The target is a bacterial VOC domain-containing protein.

Target sequence: MSTDHSGLPRGIDHVGVTVPDINAAIRFLEVAFGGIPLYRNVTHAAPQQGPETEKILGLPVGTVVREMCMVALGHGPGIELFEMHGPDQRDASRPCDWGLQHFAVYVDDIHAACHRFREAGGTLLTEPQKQPSLEAGPGNMFCYGRTPWGMIIELLSTPSQERFNDISPIDRYQPPPRTGENT

Starting binder: MDYKREPISKEELEAAKKLAEKKGFKSEVGRDPIDGNPALRVYLDDNTYLEVMKLNLEQALEQLRRLKK

All structures and binding effects here are model predictions, and experiments might show something different.

## Mutant 1: Y3D/L55E/Q63N

These substitutions changed the binder's loop residues Tyr3 and Leu55 and its second-helix Gln63. None had assignable contacts, because the starting design had no reliable placement on the target. Computed against the start, the outcome was negative for binding. The mutant was also unplaced, leaving the drop unexplained.

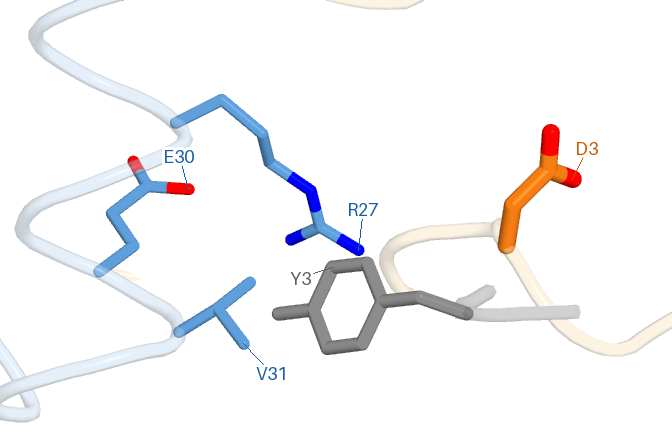
Y3D with target Arg27, Glu30 and Val31, showing the old side chain in gray, the new in orange and target residues in blue. The close-ups each come from a single predicted structure, whose polar contacts are dashed; the text counts only contacts that most of the models share.

## Mutant 2: M1K/Y3V/N47T

The binder's Met1, Tyr3 and Asn47 all sat in loops, without defined partners. The model suggested that M1K/Y3V/N47T left binding about unchanged from the start. Adding a charge and trimming an aromatic ring produced no settled complex.

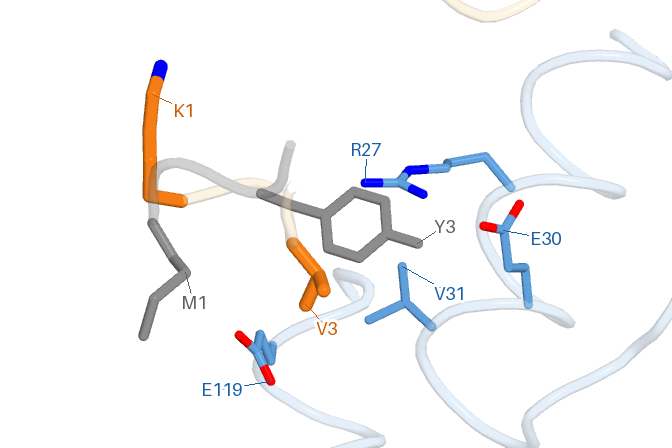
Y3V and M1K with target Arg27, Glu30, Val31 and Glu119.

## Mutant 3: Y49F

Y49F removed the hydroxyl from Tyr49, in the binder's third strand, whose contacts were unknown. Following it, the binder was predicted to bind about as strongly as before. With the docking still uncertain, this said little about the hydroxyl's role.

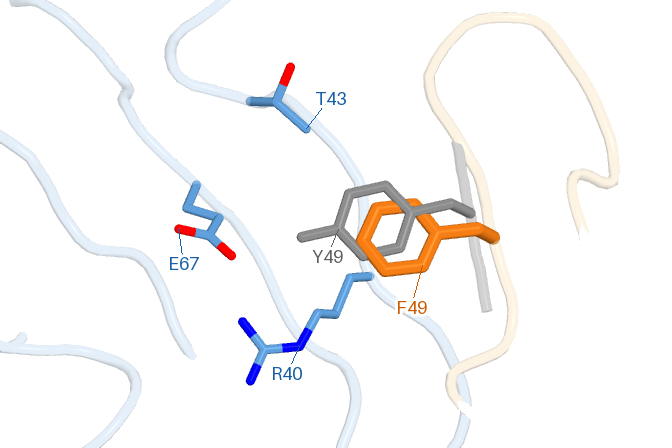
Y49F with target Arg40, Thr43 and Glu67.

## Mutant 4: P33V

The binder's Pro33 was a loop residue with no established contacts. P33V came out negative for computed binding relative to the start. Losing proline may have loosened the loop, but there was no dependable complex to check that against.

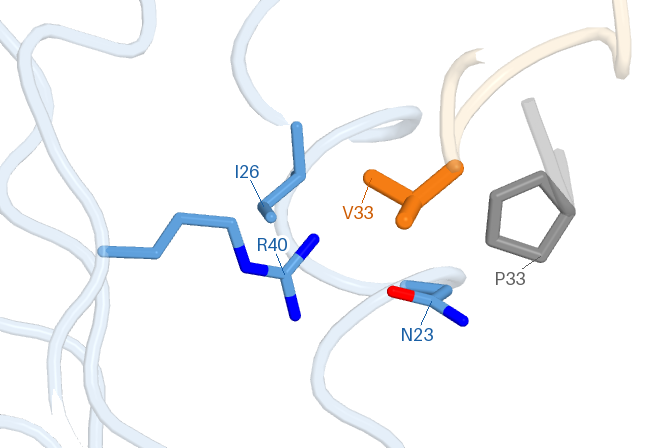
P33V with target Asn23, Ile26 and Arg40.

## Mutant 5: I34A/Y49L/L55P

This mutant shrank the binder's loop residue Ile34 and strand residue Tyr49, and put proline at loop position 55, all sites without known partners. Modeling suggested that it loosened binding. It remained unplaced, so no single substitution could be blamed, and the start stayed the running best.

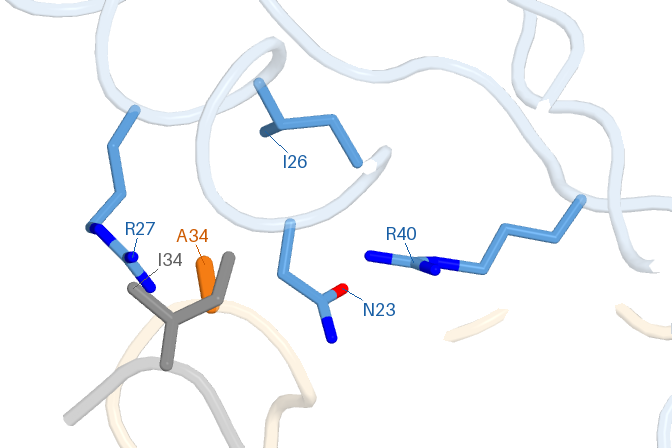
I34A with target Asn23, Ile26, Arg27 and Arg40.

## Mutant 6: E51P/L55H

The binder's Glu51, in the third strand, and Leu55, in the following loop, had no defined contacts either. Following E51P/L55H, the binder was predicted to bind more strongly, and this became the running best.

A credible complex now appeared. The binder's Pro51 rested against target Tyr39 and Arg40, and its His55 against target Glu30. Proline offers a compact, rigid packing surface, while histidine plausibly suits an acidic neighbor better than leucine does. Either or both could have driven the gain.

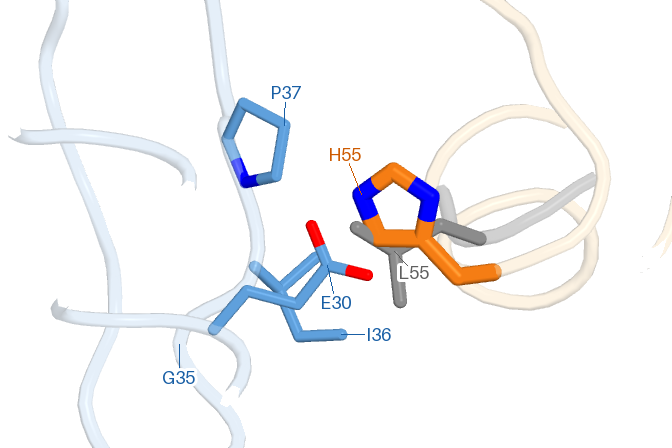
L55H with target Glu30, Gly35, Ile36 and Pro37.

## Mutant 7: T48L/Y49M

In the binder's third strand, Thr48 hydrogen-bonded to target Asn41. Binder Tyr49 paired backbones with target Arg40, packed against it and made a further hydrogen bond to it. Computed against the running best, T48L/Y49M was strongly negative for binding. The complex became uncertain, perhaps because both side chains lost their hydrogen-bonding hydroxyls.

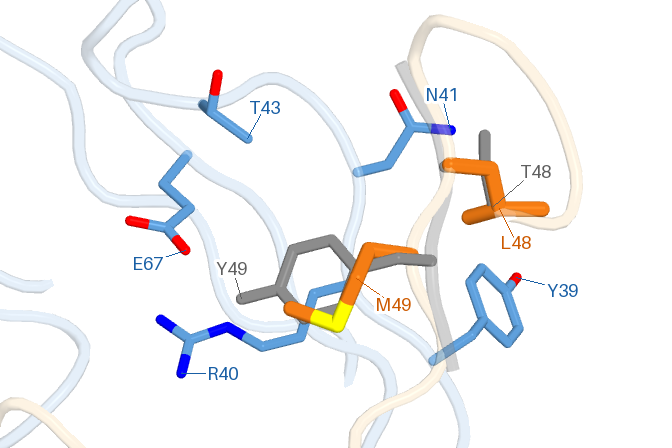
Y49M and T48L, laid onto the earlier design's pose, with target Tyr39, Arg40, Asn41, Thr43 and Glu67.

## Mutant 8: Y49M/Q63N

Here the replacement of Tyr49, the binder's partner for target Arg40, came with a shortening of helical Gln63, which hydrogen-bonded to the backbone of target Leu38. The model suggested much looser binding than for the running best. No reliable placement survived. Asparagine may have been too short to reach that backbone, though its effect was not isolated.

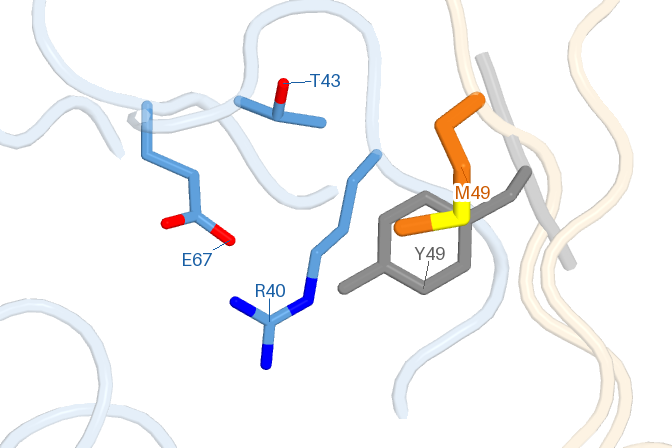
Y49M with target Arg40, Thr43 and Glu67.

## Mutant 9: Y3A/Y43F/T48L

The binder's Tyr3 lay against target Val31, Arg116 and Glu119, its second-strand Tyr43 had no persistent contact, and its Thr48 bonded to target Asn41. Following Y3A/Y43F/T48L, predicted binding was weaker. The binder no longer docked convincingly. Alanine could hardly cover the helical surface that the Tyr3 ring had, but the other substitutions may have contributed.

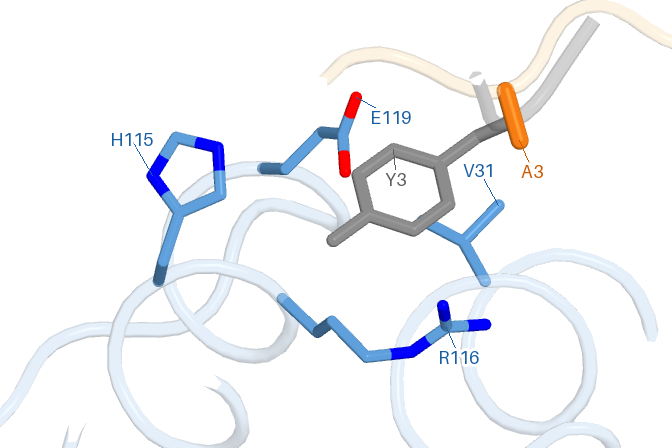
Y3A with target Val31, His115, Arg116 and Glu119.

## Mutant 10: L57F

Leu57, in the binder's second helix, made no lasting contact with the target. L57F was essentially flat for computed binding and was not kept. Phe57 also stayed off the target, which likely explains the indifference, although binder Gln63 picked up packing against target Leu38.

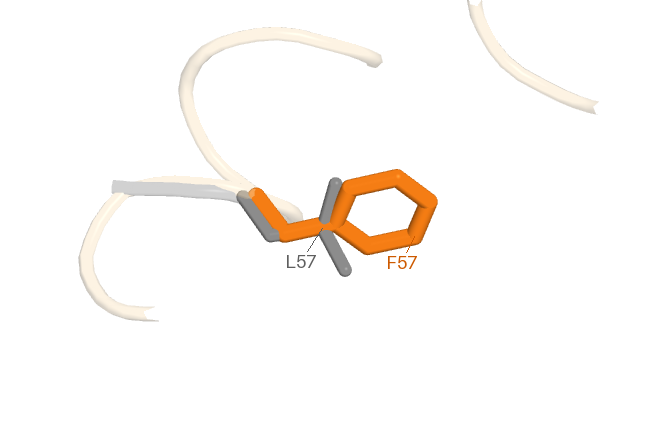
L57F, with no target residue close enough to be drawn.

## Mutant 11: Y49M

Y49M by itself replaced the binder tyrosine that packed and hydrogen-bonded with target Arg40. Modeling suggested that it greatly loosened binding relative to the running best. The placement was lost again, so this substitution alone could account for the drops in mutants 7 and 8. Methionine can still pair through its backbone, which suggests that this design relied on tyrosine's ring or its extra hydrogen bond.

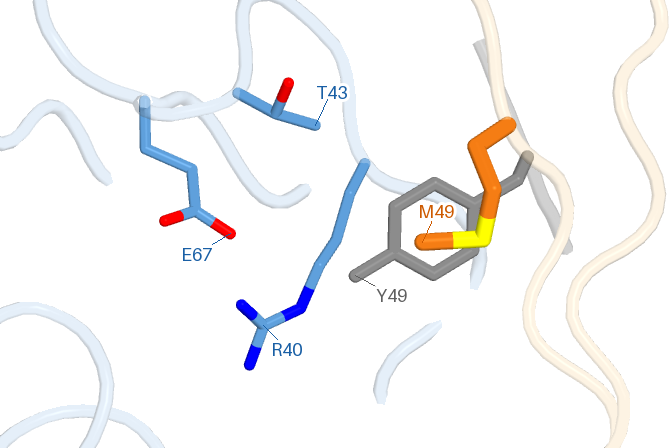
Y49M with target Arg40, Thr43 and Glu67.

## Mutant 12: R41E/Q59I

The binder's Arg41, in the second strand, had no stable partner, while its helical Gln59 lay against target Ile36 and Leu38. Following R41E/Q59I, the binder was expected to bind more weakly.

Binder Glu41 only grazed target His44, and Ile59 kept target Ile36 but lost Leu38, possibly because the branched side chain had less reach. Binder His55 gained packing on target Ile36 and a hydrogen bond to the target's Gly35 backbone. However, binder Tyr3 lost target Arg116 and Glu119, and binder Arg5 moved away from the like-charged target Arg27. The lost packing may have outweighed the gains.

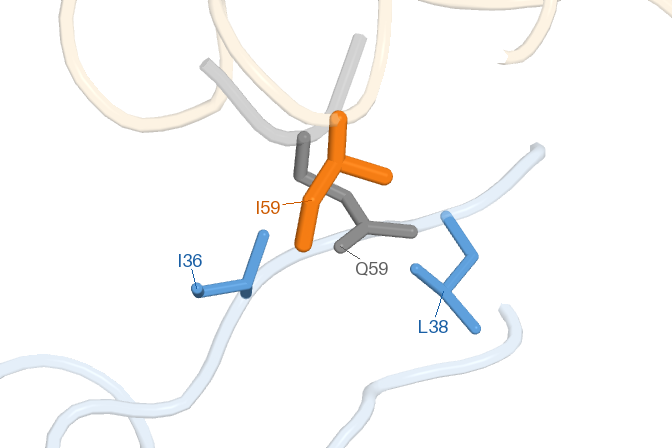
Q59I with target Ile36 and Leu38.

## Mutant 13: N56H

The binder's loop residue Asn56 nestled against target Pro37 and hydrogen-bonded to its backbone. Against the running best, N56H was strongly negative for computed binding. No trustworthy complex remained. The bulkier ring probably could not reproduce asparagine's close fit and bonding geometry.

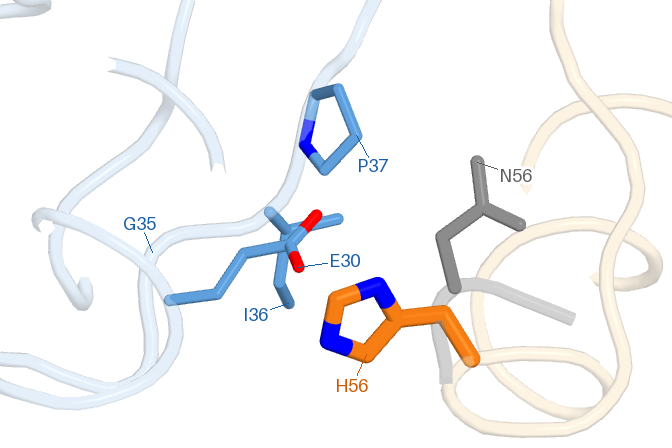
N56H with target Glu30, Gly35, Ile36 and Pro37.

## Mutant 14: R41E/T48L/L50I

In the binder's strands, Arg41 had no regular contact, Thr48 hydrogen-bonded to target Asn41, and Leu50 only brushed target Leu38. The modeled complex suggested that R41E/T48L/L50I tightened binding greatly, making it the running best.

Binder Leu48 now packed against target Tyr39 and Asn41, while Glu41 stayed off the target and Ile50 still just skimmed target Leu38. Leucine against an aromatic ring is a plausible gain, and isoleucine generally favors strands. Still, T48L and R41E had each appeared in losing combinations, and none of the three was tested alone.

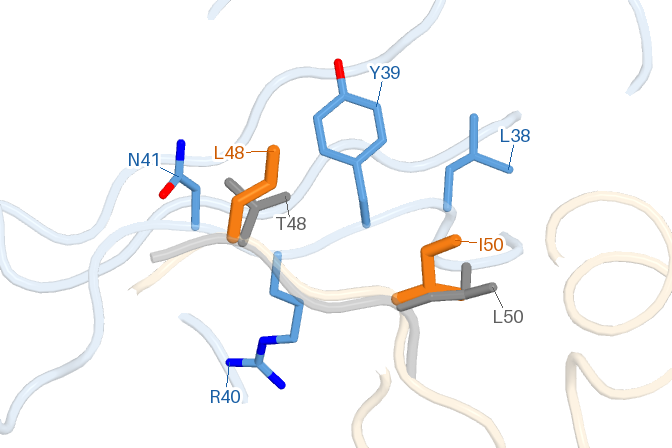
T48L and L50I with target Leu38, Tyr39, Arg40 and Asn41.

## Mutant 15: Y49M

In the running best, binder Tyr49 still paired backbones with target Arg40 and packed against it, but lacked its earlier additional hydrogen bond. Following Y49M, the binder was predicted to bind more strongly, and the substitution was kept.

Met49 preserved both Arg40 interactions and also reached target Val42. Binder Tyr43 gained packing on target Val42 and binder Glu41 hydrogen-bonded to target Thr43, while binder Leu48 lost target Asn41. The reversal from mutant 11 suggests that R41E/T48L/L50I had made tyrosine dispensable, letting flexible methionine fit against a hydrophobic neighbor. T48L alone had not been enough, as mutant 7 showed.

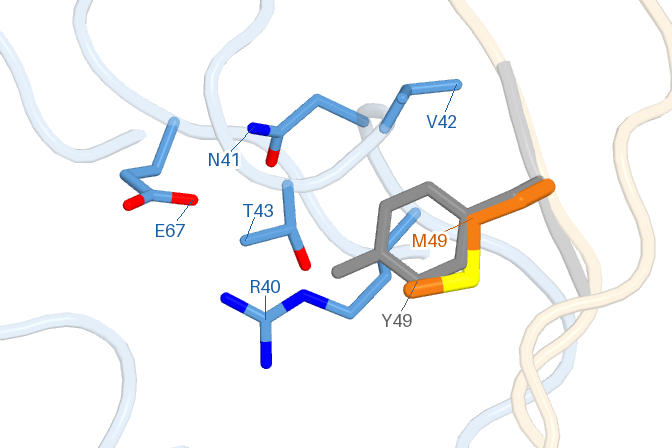
Y49M with target Arg40, Asn41, Val42, Thr43 and Glu67.

## What the target wants

The best design overall was mutant 15, carrying R41E/T48L/Y49M/L50I/E51P/L55H. It had a confidently modeled interface and far better predicted binding than the start.

Final binder: MDYKREPISKEELEAAKKLAEKKGFKSEVGRDPIDGNPALEVYLDDNLMIPVMKHNLEQALEQLRRLKK

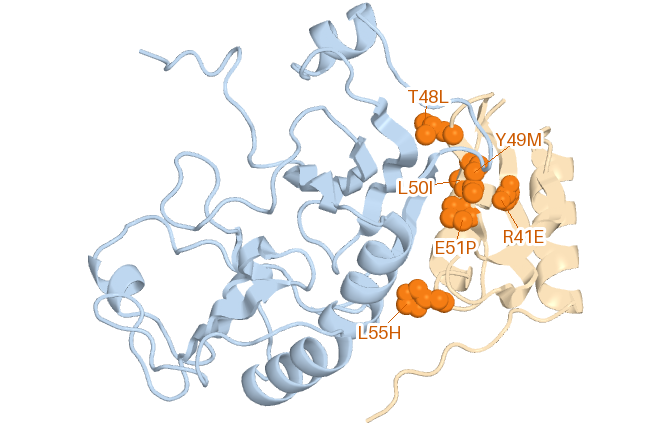
The final complex, with the target pale blue, the binder pale orange and side chains that differ from the start as orange spheres.

The predictions favor a binder that pairs with the target's exposed strand, here through the backbones of binder Met49 with target Arg40 and binder Asn47 with target Val42. Around that pairing they favor nonpolar packing: binder Pro51 on target Tyr39 and Arg40, and binder Met49 and Tyr43 on target Val42.

Alongside, they favor polar side chains that reach the target backbone: binder His55 to Gly35, Asn56 to Pro37 and Gln63 to Leu38, with binder Gln59 lying across target Ile36 and Leu38. On the target's helices, the model placed the binder's aromatic Tyr3 against Val31, Arg116 and Glu119, its Arg5 in a salt bridge with Glu30, and its Pro33 and Ile34 against Asn23. Most of these preferences were not tested singly.

The predictions argue against histidine at binder position 56 and, less cleanly, against shrinking Tyr3 or Gln63 or branching Gln59. Extra bulk at position 57 offered no computed benefit. At position 49, they favor methionine only with R41E/T48L/L50I in place, and tyrosine in the docked design without them.